# Designing a minibinder for a Bermanella Hpt domain protein

Target, an Hpt domain protein from Bermanella: MSSIDQHQMSELKEIMEDDFQDLIDTYLRDTERKLSDIQQALDAGDSQKVGELAHSLKGASANICALPLSELCATLERQGKSNDLQSSPQILQSIQTEYQSVKTALNQL

Starting minibinder: SMTEEEKKEKFREKIRELVKKVMKKFRSEEYDEKDIDFYFEPFRIILQIISDVRNGEFGSAEEIFEKVAKMLQ

The two are predicted to dock like this:
Amino acid sequence: MSSIDQHQMSELKEIMEDDFQDLIDTYLRDTERKLSDIQQALDAGDSQKVGELAHSLKGASANICALPLSELCATLERQGKSNDLQSSPQILQSIQTEYQSVKTALNQL
Amino acid sequence: SMTEEEKKEKFREKIRELVKKVMKKFRSEEYDEKDIDFYFEPFRIILQIISDVRNGEFGSAEEIFEKVAKMLQ
């Protein structure tokens, strides 16, 4: 499964014209901040905040057709809700890796 | 009668006008960082409309378009 649905996002780009870059820049900026916040919440052992931040990133990623990233965020959300962060550092690493793939794909449109 | 390609092109013009309304509303409203998640939701719906138009599902596309246009009033 590719990191984003490039066909659908290319169609959106054609329709949005210059506004498309504002949407992408907003997503990238917001996502990078949330990833930093997730790392801080993990370091503090704050499972509720991990769950809340993961939920938000899951929704934003799905809304821009980044479904593999959204699914990884759903896993982290479930870990936060279960108050079970034992494998959360490994999931966050996977999220960060997938995010770089998404960022590269979005910048190549 | 309109060809399928002519229907798609007409609908793309409608979608472009809808996008301009979404961007105007977004720029006119203050969002704090906690509310930014709602910024992306209209674009998910627009993507669904785009997909329906690409697949020739013009009835579905029109129905979804009308729902979003009403939400943006």

None of these binders has been made or assayed, so every structure and outcome is a prediction.

## Mutant 1

Arg44Ala and Leu47Gln, in the binder's second helix, leave predicted affinity about level with the parent sequence, the best design so far. Ala44 still rests against target Asn63. Gln47 loses leucine's contact with target Met9 but hydrogen-bonds to the backbone of target Asn63, perhaps an even trade. Neither mutation is kept.

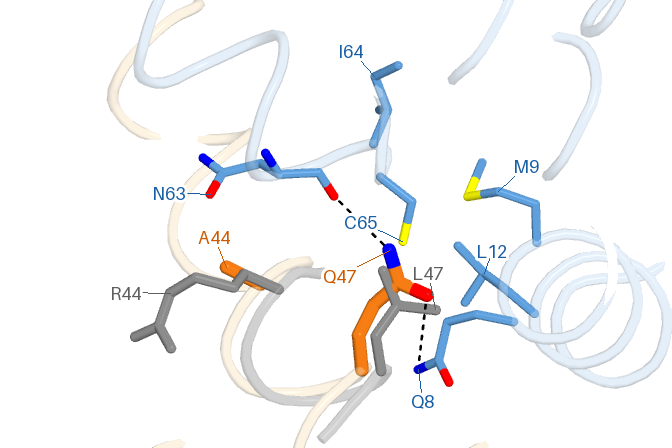
Leu47Gln and Arg44Ala near target Gln8, Met9, Leu12 and Asn63, with old side chains gray, new ones orange and target residues blue. The close-ups each come from a single predicted structure, whose polar contacts are dashed; the text counts only contacts that most of the models share.

## Mutant 2

With Arg12Tyr in helix 1 and Phe43Met in helix 2, the binder ranks worse. Tyr12 settles against target Ile15, and Met43 meets target Met16 and Leu23 as phenylalanine did. Binder Asp37 loses its bonds to target Lys34 and Ser56, though it also escapes the like charge of target Asp30. No single cause stands out.

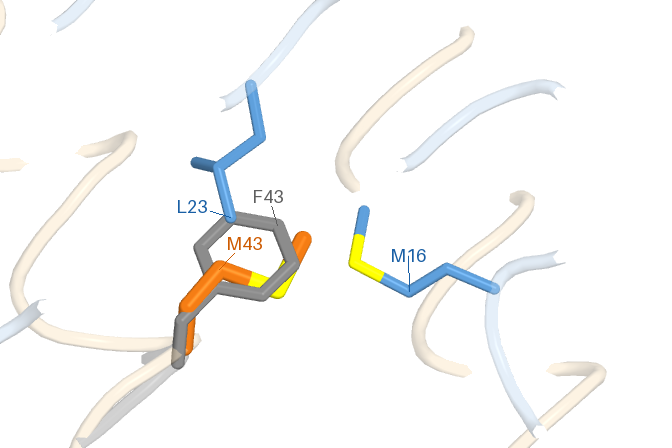
Phe43Met beside target Met16 and Leu23.

## Mutant 3

Phe40Leu and Asp52Ala, both in helix 2, raise predicted affinity. Leu40 gives up the ring's contacts with target Thr26 and Tyr27, retains Leu23, Ala60 and Asn63, and adds Ile64. Binder Asp37 trades its charged neighbors for a hydrogen bond to the backbone of target Ala60. The smaller leucine may let the helix seat more comfortably, although position 52, which has no steady target contact, could contribute indirectly. Both mutations enter the parent sequence.

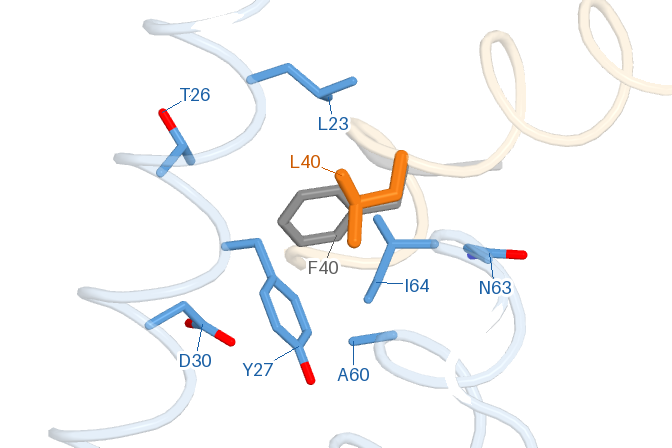
Phe40Leu among target Leu23, Thr26, Tyr27, Ala60, Asn63 and Ile64.

## Mutant 4

The pair Ile15Val and Asp35His scores below the parent sequence. Val15, in helix 1, still touches the target's own Ile15, while His35, in helix 2, loses aspartate's marginal contact with target Ser56. The hydrogen bond from binder Asp37 to target Ala60 also disappears, so several small losses may be adding up.

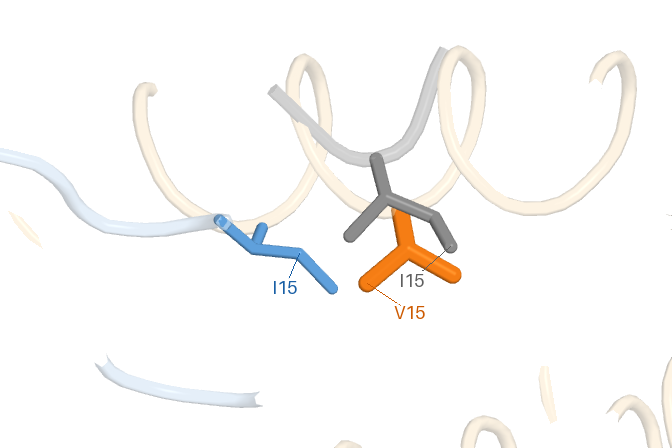
Binder Ile15Val opposite target Ile15.

## Mutant 5

When Ile15Val is combined with Leu40Ile, predicted affinity falls sharply. Val15 now only grazes target Ile15. Ile40 gains target Tyr27 but loses Ala60 and Ile64. Since Ile15Val accompanied a milder decline in mutant 4, suspicion falls on isoleucine, whose branch near the backbone may fit this site poorly.

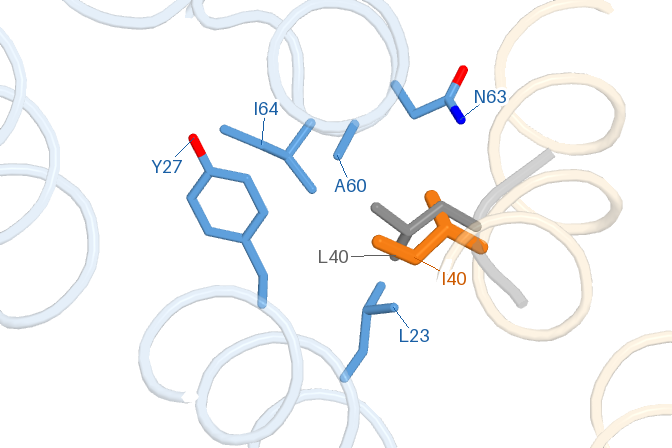
Leu40Ile with target Leu23, Tyr27, Ala60, Asn63 and Ile64.

## Mutant 6

Tyr39Phe and Phe43Ile, a turn apart in helix 2, make no appreciable difference to the ranking. Phe39 still covers target Leu23 and Thr26, and Ile43 still meets target Met16 and Leu23. Apparently neither the hydroxyl at 39 nor the ring at 43 is essential. The parent sequence is unchanged.

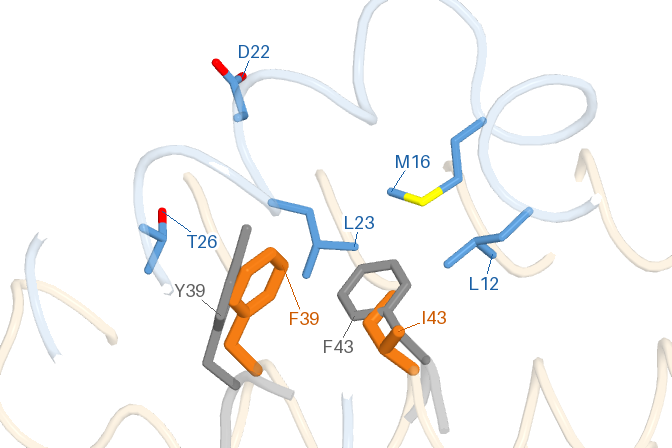
Phe43Ile and Tyr39Phe near target Met16, Leu23 and Thr26.

## Mutant 7

On introducing Phe26Arg and Tyr39Ser, the modelled interface deteriorates severely. Position 26, in helix 1, only brushes target Thr26 before and after, but Ser39 loses tyrosine's packing against target Leu23 and Thr26. Serine is probably too small to cover that surface, and replacing Phe26 with a charged residue may also disturb the binder's fold.

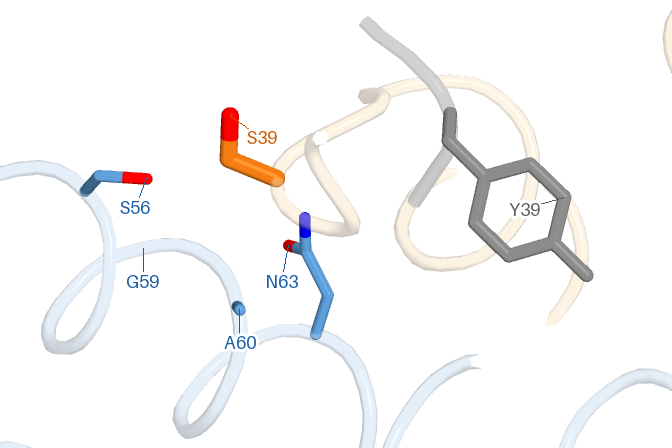
Tyr39Ser, with the old binder laid onto the new pose and target Ser56, Gly59, Ala60 and Asn63 drawn.

## Mutant 8

Glu41Met with Leu47His, both in helix 2, ranks worse. Position 41 stays at the fringe of target Asn63. His47 keeps target Gln8 and Leu12, reaches Cys65 and hydrogen-bonds to the Asn63 backbone. These gains do not explain the decline, though a rigid polar ring may be costlier to bury than leucine or the flexible glutamine of mutant 1.

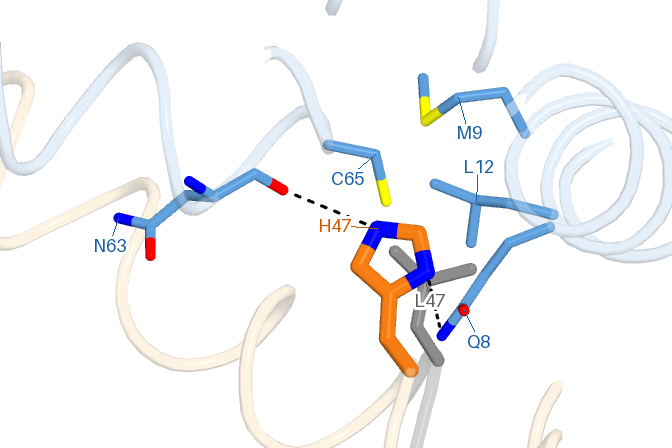
Leu47His near target Gln8, Leu12, Asn63 and Cys65.

## Mutant 9

For Val19Leu and Ile50Ser, predicted affinity holds steady. Ser50, in helix 2, replaces packing on target Glu11, Leu12 and Ile15 with a hydrogen bond to Glu11. The longer Leu19, in helix 1, reaches target Ile15 as well as Met16, and binder Phe43 and Ile46 pick up target Leu12 and Ile15, respectively. Neighbors seem to cover what serine exposes, but neither mutation is retained.

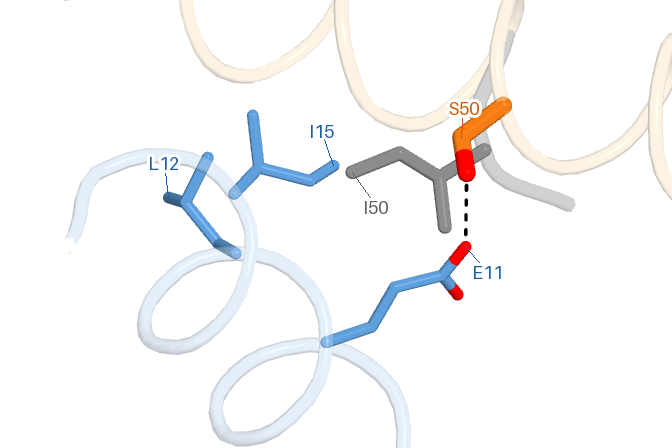
Ile50Ser beside target Glu11, Leu12 and Ile15.

## Mutant 10

Met23Asn and Arg54His together score below the parent sequence. Asn23, in helix 1, gains a hydrogen bond to target Asp19. His54, in helix 2, loses both the packing and the salt bridge that arginine made with target Glu11. Histidine is shorter and mostly uncharged, so that lost ion pair is a plausible cause.

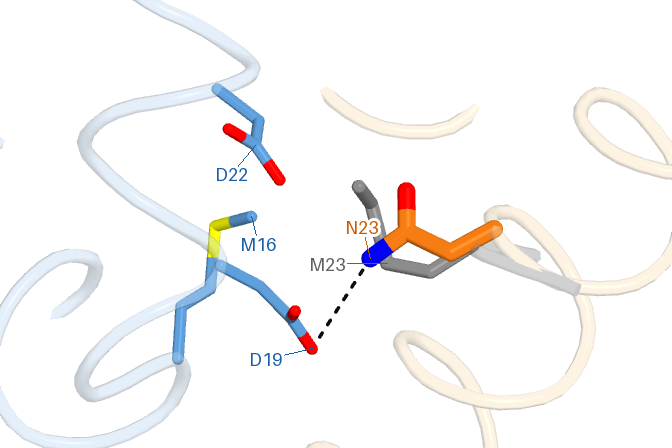
Met23Asn near target Met16, Asp19 and Asp22.

## Mutant 11

With Tyr39Phe and Leu47Ile, the modelled interface improves. Phe39 keeps target Leu23 and Thr26, and Ile47 keeps target Gln8 and Leu12. The gains lie nearby: binder Phe43 reaches target Leu12, and binder Arg54 hydrogen-bonds to target His7. Isoleucine's shape may subtly adjust how helix 2 sits, although neither mutation is tested alone. This mutant becomes the parent sequence.

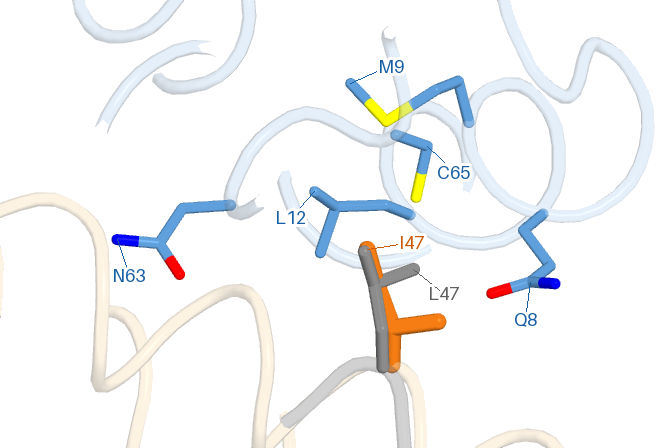
Leu47Ile among target Gln8, Met9, Leu12, Asn63 and Cys65.

## Mutant 12

Glu33Ser and Phe43Met, in helix 2, lower predicted affinity. Ser33 hydrogen-bonds to target Arg33, where glutamate had no steady contact in the parent sequence. Met43 holds target Met16 and Leu23 but loses Leu12. Both mutants containing Met43 rank worse, hinting that its flexible chain suits this patch less well than a more rigid one.

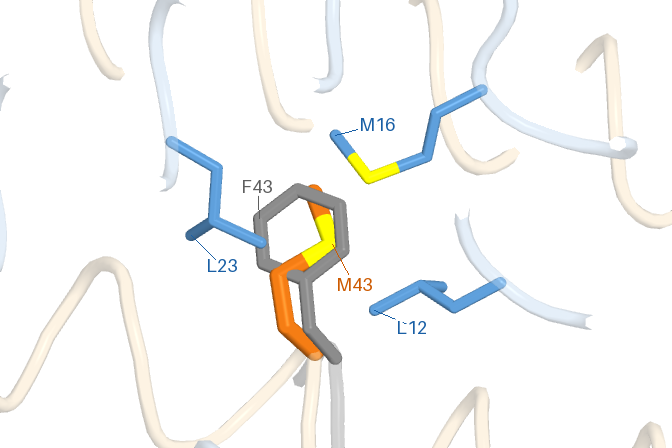
Phe43Met with target Leu12, Met16 and Leu23.

## Mutant 13

The mutant carrying Arg16Asn and Phe43Arg ranks far worse. No reliable bound arrangement emerges, so new contacts cannot be assigned. Arg16, in helix 1, had only skimmed target Ile15 and Glu17, whereas Phe43 lay against target Leu12, Met16 and Leu23. Placing a charge in that hydrophobic patch is the likelier problem.

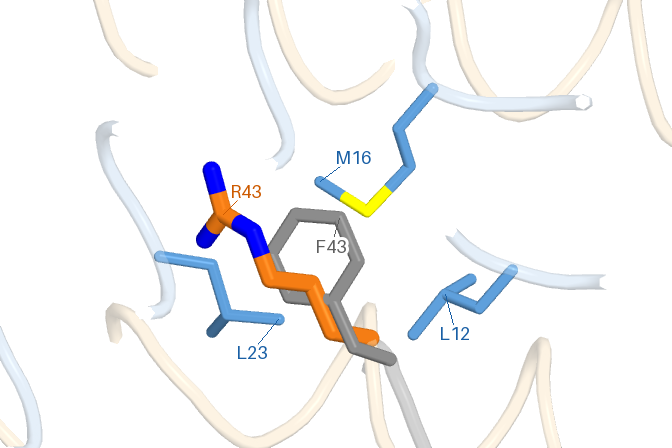
Phe43Arg and target Leu12, Met16 and Leu23.

## Mutant 14

After Ile36Ala and Leu40Ser, predicted affinity falls steeply, and the binder's placement becomes uncertain. Ile36 had rested on target Thr26 and Asp30, and Leu40 on target Leu23, Ala60, Asn63 and Ile64. Shortening both probably strips too much nonpolar surface from adjacent turns of helix 2.

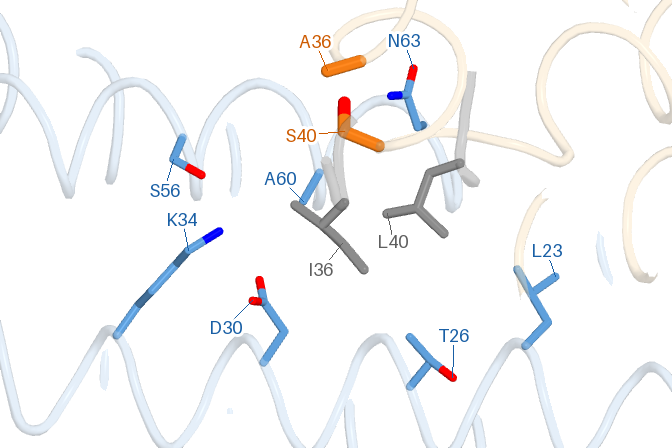
Leu40Ser and Ile36Ala, laid onto the earlier design's pose near target Leu23, Thr26, Asp30, Ala60 and Asn63.

## Mutant 15

Asp37Tyr and Arg44Asn score on a par with the parent sequence and are not adopted. Asp37 had lightly touched target Ser56, Gly59, Ala60 and Asn63, and tyrosine grazes only the last. Asn44 stays against target Asn63 without arginine's hydrogen bond. Both helix 2 positions appear tolerant, as mutant 1 also suggests for 44.

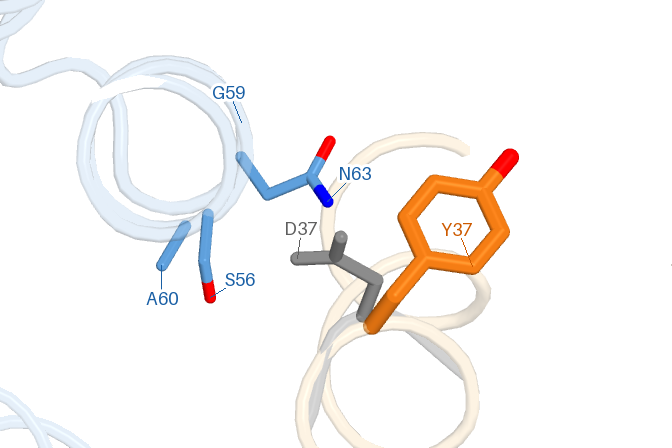
Asp37Tyr near target Ser56, Gly59, Ala60 and Asn63.

## Mutant 16

Ile36Ser with Leu40Lys scores far below the parent sequence. Ser36 loses target Thr26 and Asp30, and Lys40 retains only a glancing contact with target Asn63. The salt bridge from binder Lys20 to target Asp19 also breaks. As in mutant 14, the pair of positions seems to need hydrophobic bulk, though their separate shares are unknown.

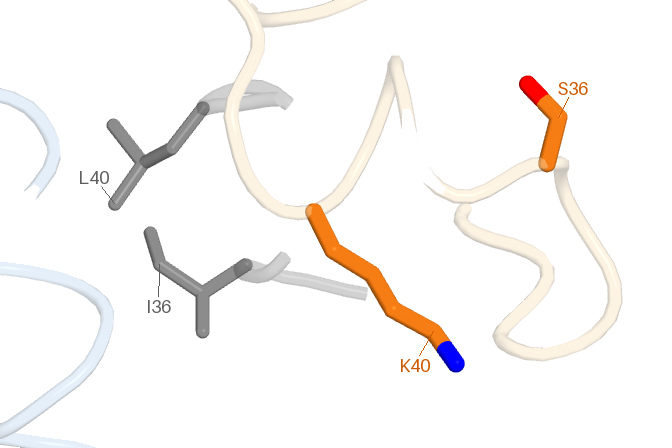
Leu40Lys and Ile36Ser, with the old binder laid onto the new pose and no target residue near enough to draw.

## Mutant 17

Under Arg12Asn and Ile50Phe, the modelled interface deteriorates. Asn12 still touches target Ile15 but loses arginine's salt bridge to target Glu14. Phe50 meets target Glu11, Leu12 and Ile15 as isoleucine did, while binder Arg54 stops packing against Glu11. The lost charge, crowding by the ring, or both may be responsible.

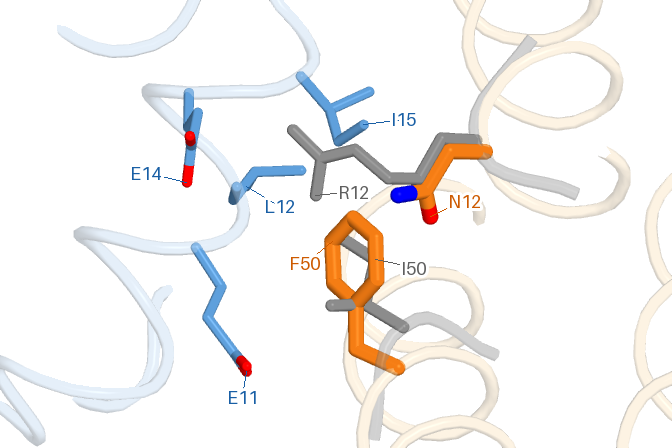
Ile50Phe and Arg12Asn with target Glu11, Leu12, Glu14 and Ile15.

## Mutant 18

Pro42Ile and Phe43Ile together rank better. Position 42 has no steady target contact either way, and Ile43 keeps target Met16 and Leu23 while losing Leu12. Binder Ile47 gains target Cys65, and binder Asp37 pairs with target Lys34 despite nearing Asp30, but binder Leu40 loses much of its packing. The contacts offer no clear explanation. Phe43Ile brought no gain in mutant 6, so the benefit may come from removing proline, which lacks the backbone NH that a regular helix needs. Both mutations join the parent sequence.

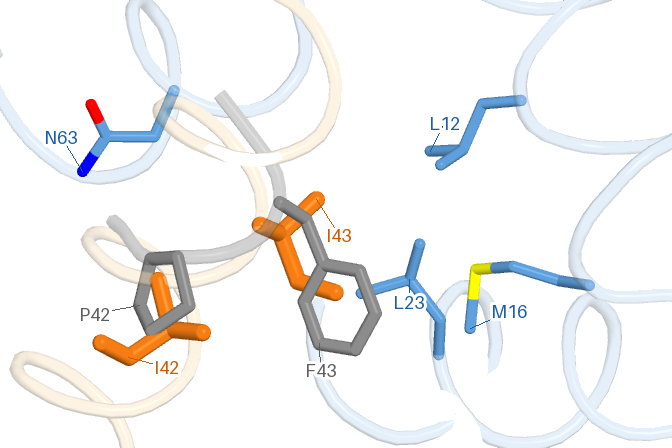
Phe43Ile and Pro42Ile near target Leu12, Met16, Leu23 and Asn63.

## Mutant 19

Thr3Ser and Ile36Val leave the ranking essentially unchanged, and neither is kept. Position 3 lies in a loop without steady target contact. Val36 preserves the packing on target Thr26 and Asp30, suggesting that a slightly smaller branched hydrophobe suffices.

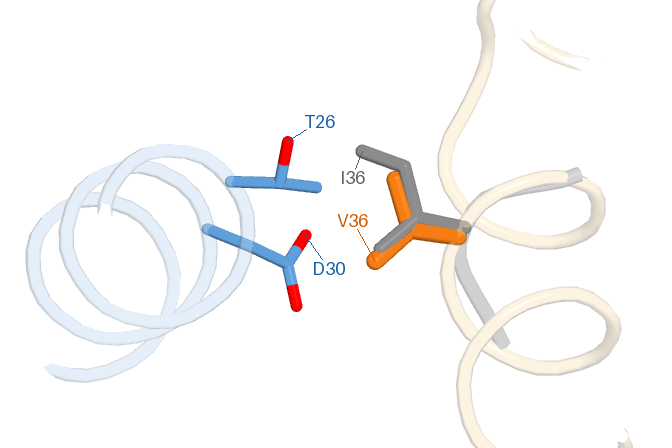
Ile36Val against target Thr26 and Asp30.

## The final design

The best design is mutant 18, which ranks far above the start and has a confidently predicted interface. It carries Tyr39Phe, Phe40Leu, Pro42Ile, Phe43Ile, Leu47Ile and Asp52Ala.

Final sequence: SMTEEEKKEKFREKIRELVKKVMKKFRSEEYDEKDIDFFLEIIRIIIQIISAVRNGEFGSAEEIFEKVAKMLQ

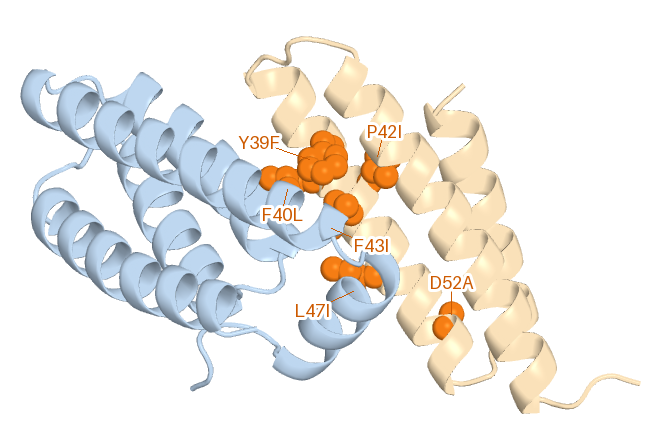
The final complex, with the target pale blue, the binder pale orange and side chains that differ from the start as orange spheres.

## What the target wants

The predictions favor a hydrophobic face along binder helix 2. Isoleucine or valine at 36 and an aromatic ring at 39 cover the area around target Leu23 and Thr26, with leucine at 40 against target Ala60. Isoleucine or phenylalanine at 43 meets target Met16 and Leu23, while isoleucines at 47 and 50 flank target Leu12. Position 42 appears to prefer a residue compatible with a regular helix.

Helix 1 adds packing on target Ile15 and Met16 through binder Ile15, Val19 and Met23. At the edges, binder Lys20, Arg27 and Arg54 complement target Asp19, Asp22 and Glu11. Binder positions 37 and 44 tolerate change.

Although all the evidence comes from paired mutations, the predictions disfavor charges at 40 or 43, very small side chains at 36, 39 or 40, isoleucine at 40, methionine at 43, rings at 47 or 50, and loss of arginine at 12 or 54. An added hydrogen bond is no guarantee of higher predicted affinity.